# Variants of a Minibinder Against a Trm112 Family Protein

The target is a Trm112 family protein from Planctomycetia.

Target sequence: MIHPQLLSILRCPTTQSQLQIADQAVIESVNVAIARGKMQSRVMETLTRPLDSGLVNADGSLLMPVYENIPDMNPDDAIDLEQLEQLDQKTTEGSE

Starting binder: SEEEVEEVAKEVYDNVVGEFPKEKEEHPELFREVEDFVVNQAIYIYDMMRTEAGKDPNVEFDKDFFDLVMEFLVKSVGRQARMIVKRELRRR

Predicted structure:
């Protein structure tokens, strides 16, 4: 569990916006995609480790992974949540 | 307090080196760069968190909060350092 005082002073390393704990549904969807090998980091590395939780920036575009209650503040590890929308559309995967 | 942050950062670096002993012998300049990164990043994050804590009236920067910040720095910067090492070694 992330300490509330720590959460209040953390900022997104890319946007400098305040972070919020991601909904469980988002984490489950991301972890399903990770298990299928369909989730990539911002440096285009395919993720293989499921998240314990995550922090979402203010506009909901980036997810900062949380492992063992420690947020990963490296911007290279951030997850672009647009990938989840692409998986929902049922068009040719990976073309968008 | 900055001296404490530097001591913690050097401990983080030592732990990372312990995971890659052969790699340090083969790539000493990479590990010098990683050491510089670890120290500078720890100081940067500490200064950012101290500054943001000063802006929030609900946050007191006492000993207990300092310990929480230091635990975060150890884990966060250590993870970043290990990722940098693995990425650069993969490029070889």
């Amino acid at each position: 569990m992330i300490h509330p005082q720590l959460l209040s002073i953390l900022r997104c390393p890319t946007t400098q916006s305040q972070l919020q704990i991601a909904d469980q549904a988002v984490i489950e969807s991301v972890n399903v995609a990770i298990a299928r090998g369909k989730m990539q980091s911002r440096v285009m590395e395919t993720l293989t480790r499921p998240l314990d939780s995550g922090l979402v920036n203010a506009d909901g575009s980036l997810l900062m992974p949380v492992y063992e209650n420690i947020p990963d503040m490296n911007p290279d590890d951030a997850i672009d949540l647009e990938q989840l929308e692409q998986l929902d559309q049922k068009t040719t995967e990976g073309s968008e | 307090s900055e001296e404490e942050v530097e001591e913690v950062a050097k401990e983080v670096y030592d732990n990372v080196v312990g995971e890659f002993p052969k790699e340090k012998e083969e790539h000493p300049e990479l590990f010098r760069e990683v050491e510089d990164f670890v120290v500078n990043q720890a100081i940067y994050i500490y200064d950012m968190m101290r500054t943001e804590a000063g802006k929030d009236p609900n946050v007191e920067f006492d000993k207990d909060f300092f310990d929480l910040v230091m635990e975060f720095l150890v884990k966060s910067v250590g993870r970043q350092a290990r990722m940098i090492v693995k990425r650069e070694l993969r490029r070889r």

All structures and effects on binding are computed estimates, untested by experiment.

## Mutant 1: R79L

Introducing R79L is predicted to raise binding greatly, and this mutant becomes the incumbent, the design on which further mutations are made. The starting binder has no reliable placement on the target. Leu79, in binder helix 4, now rests against target Tyr67, Ile70 and Asp72. The tyrosine ring and isoleucine probably suit a hydrophobic neighbor better than a charged arginine.

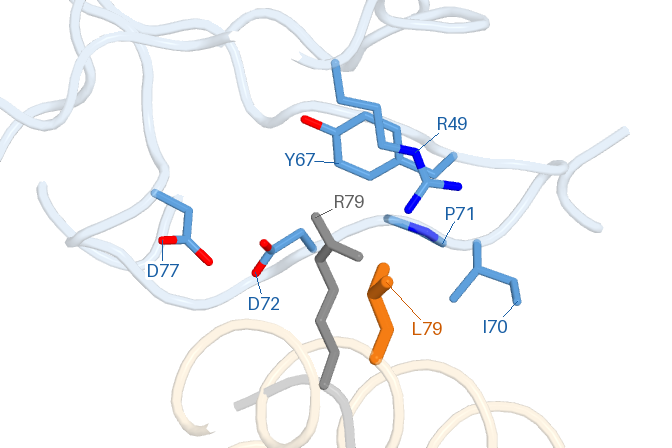
R79L, with the old side chain gray, the new one orange, and target residues including Tyr67, Ile70 and Asp72 blue. In every panel, a dashed line is a polar contact in that particular model; some don't hold up in repeat predictions, and the text doesn't count them.

## Mutant 2: F37A and E52L

This pair is a heavy loser in predicted binding. Both mutations lie in binder helix 3. Ala37 gives up the phenylalanine's contact with target Asn74, while Leu52 still touches target Ile9 and Arg11 but cannot form the glutamate's salt bridge to Arg11. Binder Ser76 also loses its hydrogen bond to the target, although Gln80 gains one. Either mutation could be responsible.

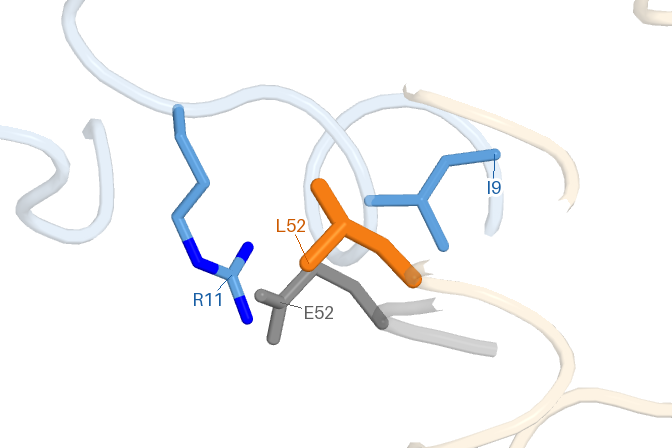
E52L beside target Ile9 and Arg11.

## Mutant 3: F72M and Q80R

With F72M and Q80R, the binder is expected to be far looser than the incumbent. In the incumbent's helix 4, Phe72 lies against target Leu6, Leu10 and Pro71, and Gln80 against target Met73 and Asn74. The mutant cannot be placed reliably. Removing a broad ring from a hydrophobic patch is a plausible cause, but Q80R may contribute.

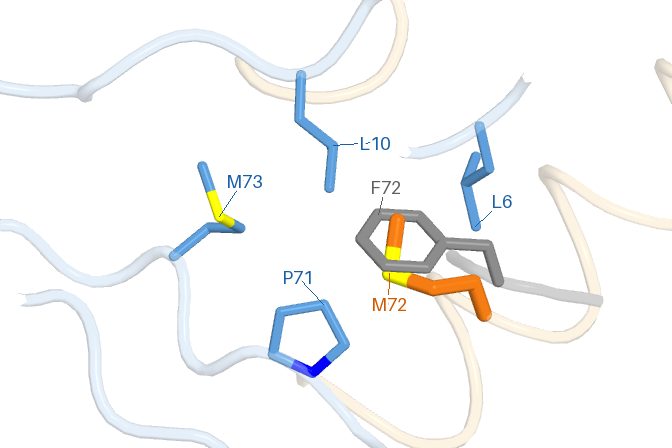
F72M among target Leu6, Leu10, Pro71 and Met73.

## Mutant 4: Y44Q and L79H

Computationally, this mutant binds much less favorably than the incumbent, and no dependable binding mode emerges. Binder Tyr44, in helix 3, only grazes target Pro13 and Gln16. Suspicion therefore falls more on L79H, which replaces the leucine beside target Tyr67 and Ile70 with a polar ring.

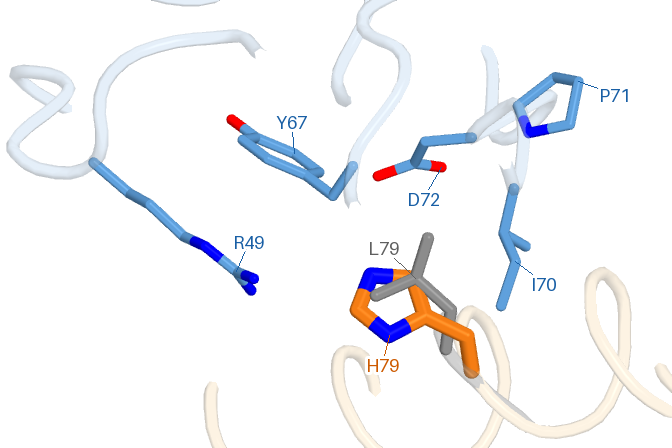
L79H near target Tyr67, Ile70 and Asp72.

## Mutant 5: S76D and L79Q

When S76D and L79Q are introduced, the modeled complex is weaker. In binder helix 4, Ser76 hydrogen-bonds to the backbone of target Pro71, whereas Asp76 bonds to that of Met73. Binder Gln79 keeps target Tyr67 and Ile70 as neighbors and bonds to the Ile70 backbone, but leaves Asp72. The new polar contacts may not repay the cost of taking these side chains out of water.

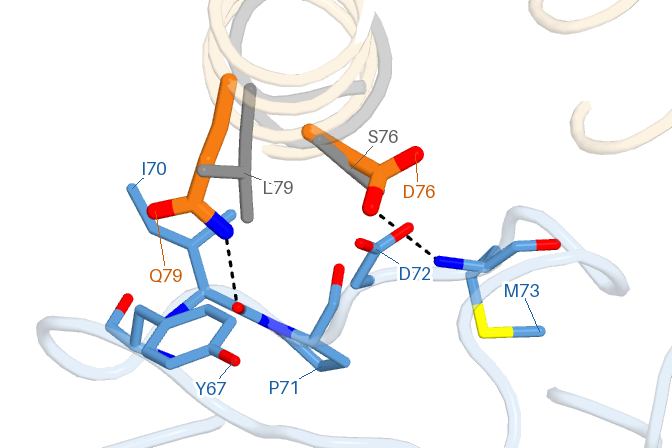
L79Q and S76D with target Tyr67, Ile70, Pro71, Asp72 and Met73.

## Mutant 6: E52D and R87N

Introducing E52D and R87N is predicted to lower binding sharply, leaving no convincing complex. Binder Arg87, in helix 4, touches target Glu45 and forms a salt bridge with target Asp77. Asparagine removes that positive charge, while Asp52 shortens the binder's reach toward target Arg11. Two charge pairs may thus suffer at once.

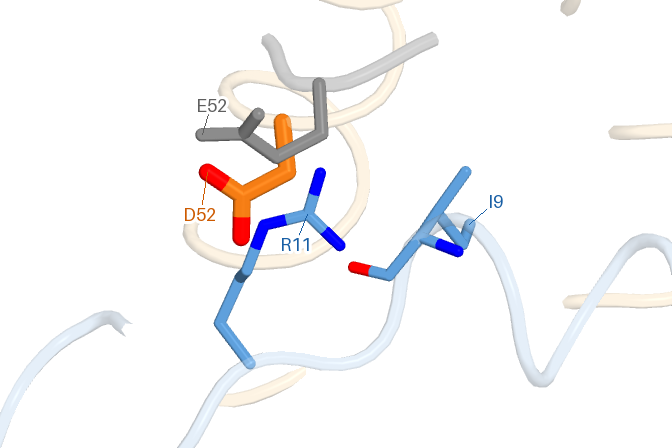
E52D beside target Ile9 and Arg11.

## Mutant 7: E52K and R87K

This pair loses by a wide margin in predicted binding, and the binder's placement is again uncertain. Lys52 puts a positive charge where the binder faced target Arg11, which suggests repulsion. Binder Lys87 preserves charge but lacks arginine's forked hydrogen-bonding group, so it may share the blame.

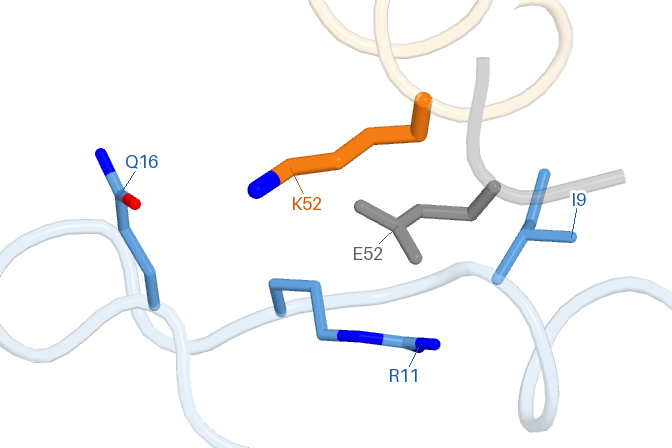
E52K near target Ile9, Arg11 and Gln16.

## Mutant 8: E52D and L68M

With E52D and L68M, the binder is expected to be looser than the incumbent. Binder Asp52 retains the salt bridge to target Arg11, but both it and neighboring Ala53 lose touch with target Ile9. Met68, in binder helix 4, meets target His3 and Leu6 as leucine does. The contacts suggest that glutamate's length matters as well as its charge.

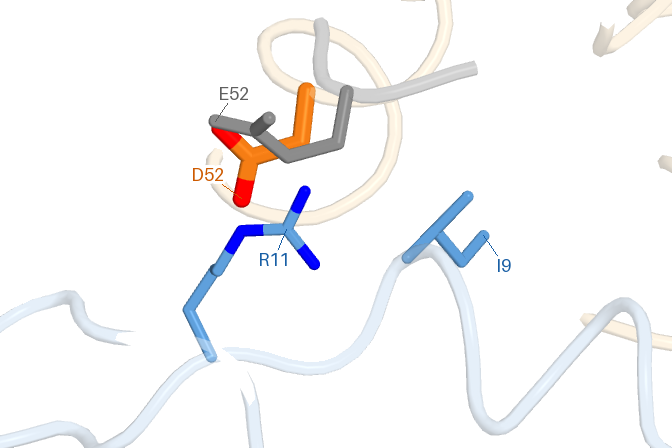
E52D with target Ile9 and Arg11.

## Mutant 9: D64E and S76N

Computationally, this mutant binds less favorably than the incumbent. Position 64 in binder helix 4 makes no lasting target contact with either side chain. Binder Asn76 keeps serine's hydrogen bond to the target Pro71 backbone, and binder Ile45 even gains packing against target Met73. These contacts do not explain the decline.

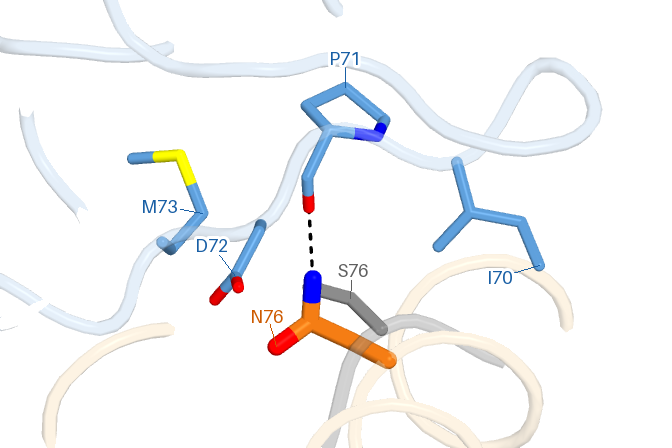
S76N alongside target Ile70, Pro71, Asp72 and Met73.

## Mutant 10: F61W and M83R

When F61W and M83R are introduced, the modeled complex is much tighter, and both are carried forward. In binder helix 4, Met83 leans on target Tyr67, whereas Arg83 forms salt bridges with target Glu45, Asp72 and Asp77. Binder Arg87 also takes over from Arg91 in pairing with target Glu45.

Trp61, in a binder loop, merely brushes target Ile9, where phenylalanine makes no stable contact. Matching the acidic cluster is the likelier source of the gain, though neither mutation is tested alone.

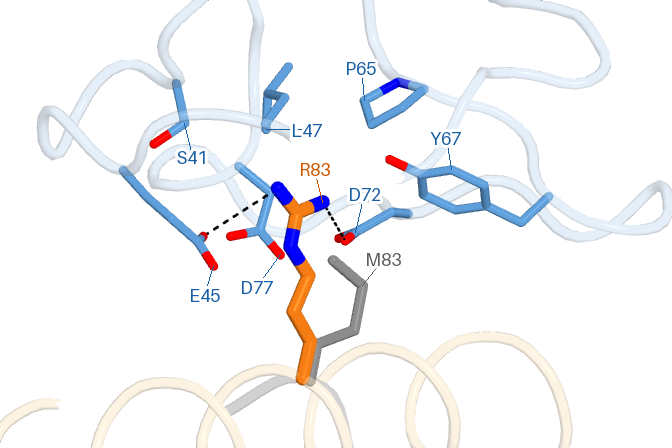
M83R amid target residues including Glu45, Tyr67, Asp72 and Asp77.

## Mutant 11: A53I and R83K

Introducing A53I and R83K is predicted to lower binding greatly. Binder Lys83 still pairs with target Asp72 and Asp77 but misses Glu45, and binder Gln80 loses its packing against target Asp72 and Met73. A single amino group may span the acidic cluster less well than a guanidinium. Ile53, in binder helix 3, touches target Ile9 as alanine does, but its bulk could also interfere.

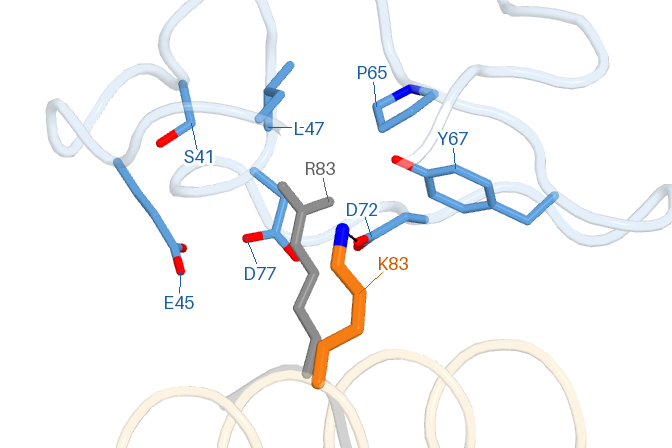
R83K with target residues including Glu45, Asp72 and Asp77.

## Mutant 12: S1G and I45L

This pair is a winner in predicted binding and joins the incumbent. The binder's first residue has no persistent target contact as serine or glycine. In binder helix 3, Ile45 scarcely reaches target Met73, while Leu45 settles against it. Moving the branch point outward probably improves the hydrophobic fit, although an effect of S1G is not excluded.

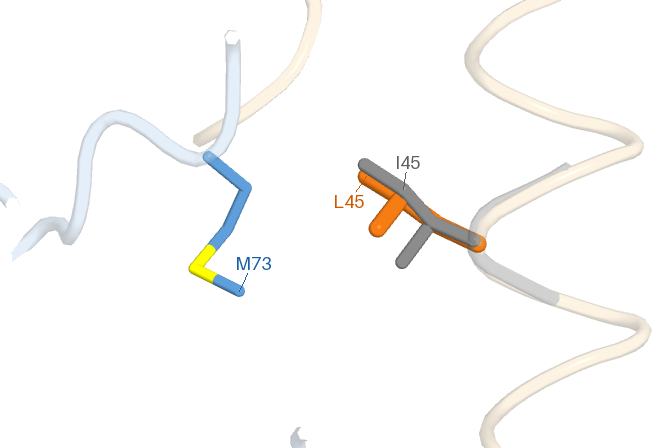
I45L beside target Met73.

## Mutant 13: F37T and R87A

With F37T and R87A, the binder is expected to be far looser than the incumbent. Binder Thr37 loses target Asn74, and binder Ala87 forfeits the salt bridges to target Glu45 and Asp77. Hydrogen bonds from binder Asn58 and Ser76 also disappear, suggesting that the disturbance spreads across the interface.

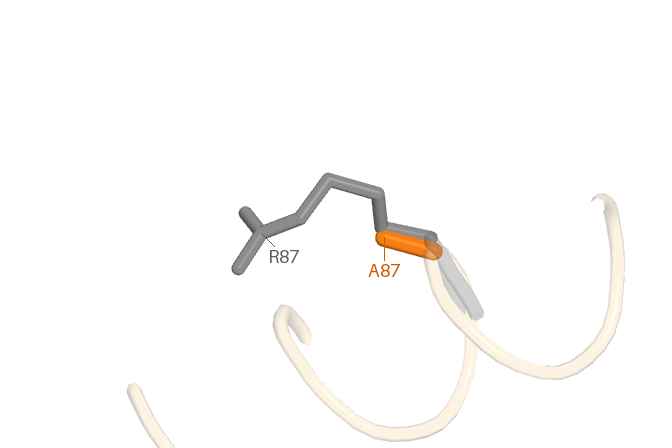
R87A, with the old binder superimposed on the new pose and no target residue near enough to draw.

## Mutant 14: Y44M and R87A

Computationally, this mutant binds far less favorably than the incumbent. Binder Met44 sheds only a faint contact with target Pro13, but Ala87 again loses its salt bridges and just skims target Glu45. New contacts between binder Arg83 and target Tyr67 do not compensate. Large losses with two different partner mutations point toward R87A without isolating it.

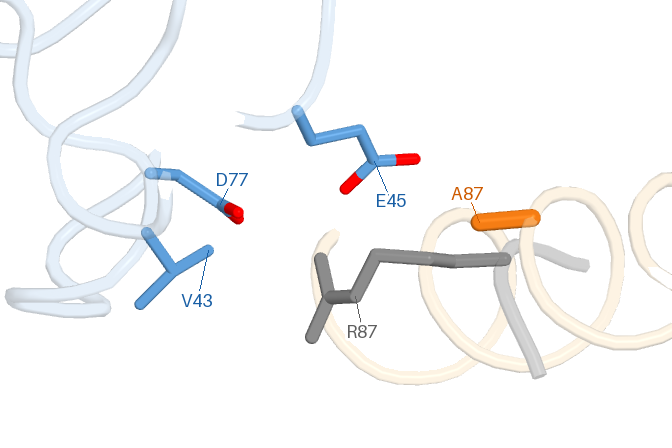
R87A near target Val43, Glu45 and Asp77.

## Mutant 15: Y44V and L68Y

When Y44V and L68Y are introduced, modeled binding is about the same, and the incumbent stays. Binder Val44 drops the marginal contact with target Pro13. Binder Tyr68 preserves packing with target His3 and Leu6 and adds a hydrogen bond to the His3 backbone. Contacts with target Gln5 and Ile9 pass to different binder residues, so gains and losses may cancel.

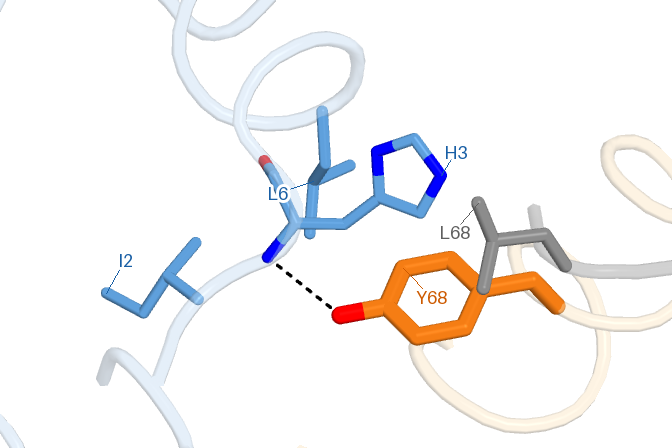
L68Y beside target Ile2, His3 and Leu6.

## Mutant 16: M48Q and D56S

Introducing M48Q and D56S is predicted to leave binding roughly intact, and neither is kept. Met48, in binder helix 3, contacts target Leu10 and Arg11. Glutamine exchanges the Leu10 contact for a hydrogen bond to the target Ile9 backbone, perhaps an even trade. In the binder loop, Ser56 loses only aspartate's glancing contact with target Ser8.

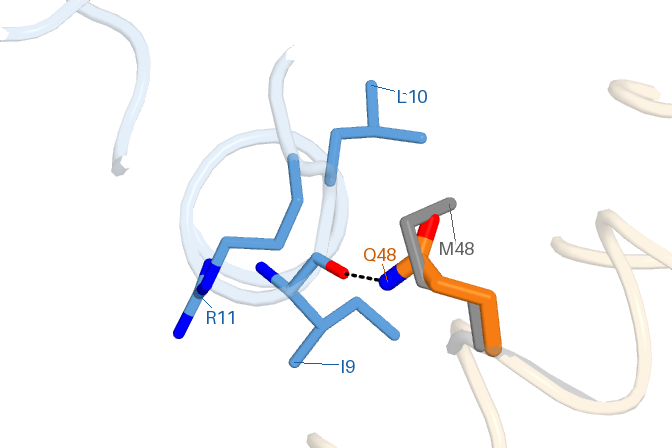
M48Q with target Ile9, Leu10 and Arg11.

## Mutant 17: M48E and L68K

This pair is about neutral for predicted binding, so the incumbent stands. Binder Glu48 keeps target Arg11 but loses Leu10. Binder Lys68 keeps target His3, though both it and binder Phe72 part from target Leu6. Positions 48 and 68 seem tolerant, possibly because their charged tips can remain in water.

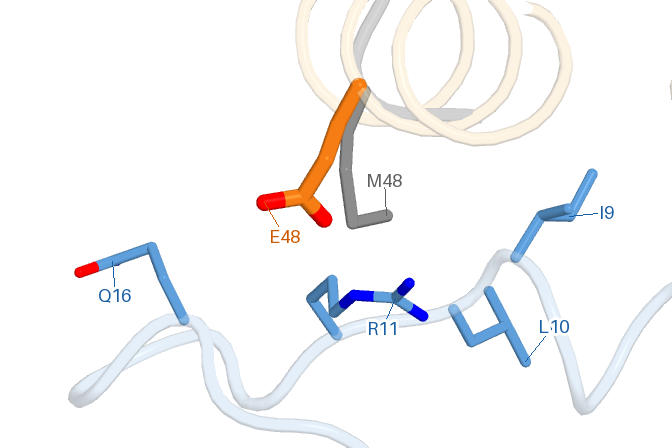
M48E near target Ile9, Leu10, Arg11 and Gln16.

## The final design and what the predictions favor

The highest-ranked design is mutant 12, which carries S1G, I45L, F61W, R79L and M83R and is predicted to bind far better than the start.

Final binder: GEEEVEEVAKEVYDNVVGEFPKEKEEHPELFREVEDFVVNQAIYLYDMMRTEAGKDPNVEWDKDFFDLVMEFLVKSVGLQARRIVKRELRRR

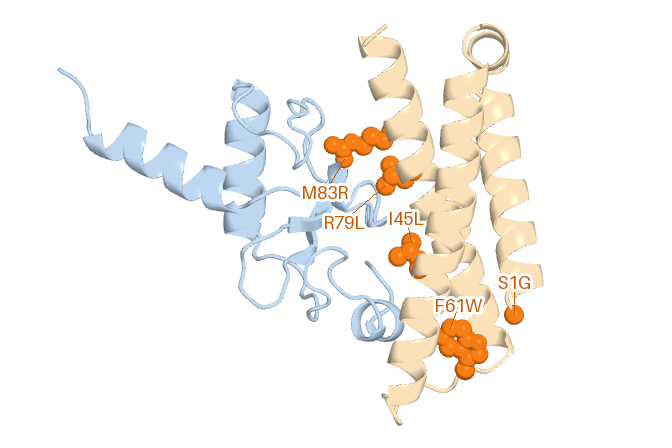
The final complex, with the target pale blue, the binder pale orange and side chains that differ from the start as orange spheres.

The predictions favor hydrophobic packing from binder helices 3 and 4. The clearest case is leucine at position 79, against target Tyr67 and Ile70. Paired mutations also support binder Leu45 against target Met73, binder Phe72 against target Leu6, Leu10 and Pro71, and binder Phe37 against target Asn74.

They also favor complementary charges with enough reach: arginines at binder positions 83 and 87 for the target's acidic cluster around Glu45 and Asp77, and glutamate at 52 for target Arg11. A small serine at 76 appears to suit the target Pro71 backbone.

Binder positions 44, 48, 56 and 68 can accept some variation. The changes to avoid, inferred mostly from double mutants, are polar or charged residues at 79, loss of the rings at 37 and 72, larger polar residues at 76, replacement of Arg83 or Arg87 even by lysine, and any shortening, neutralization or charge reversal of Glu52.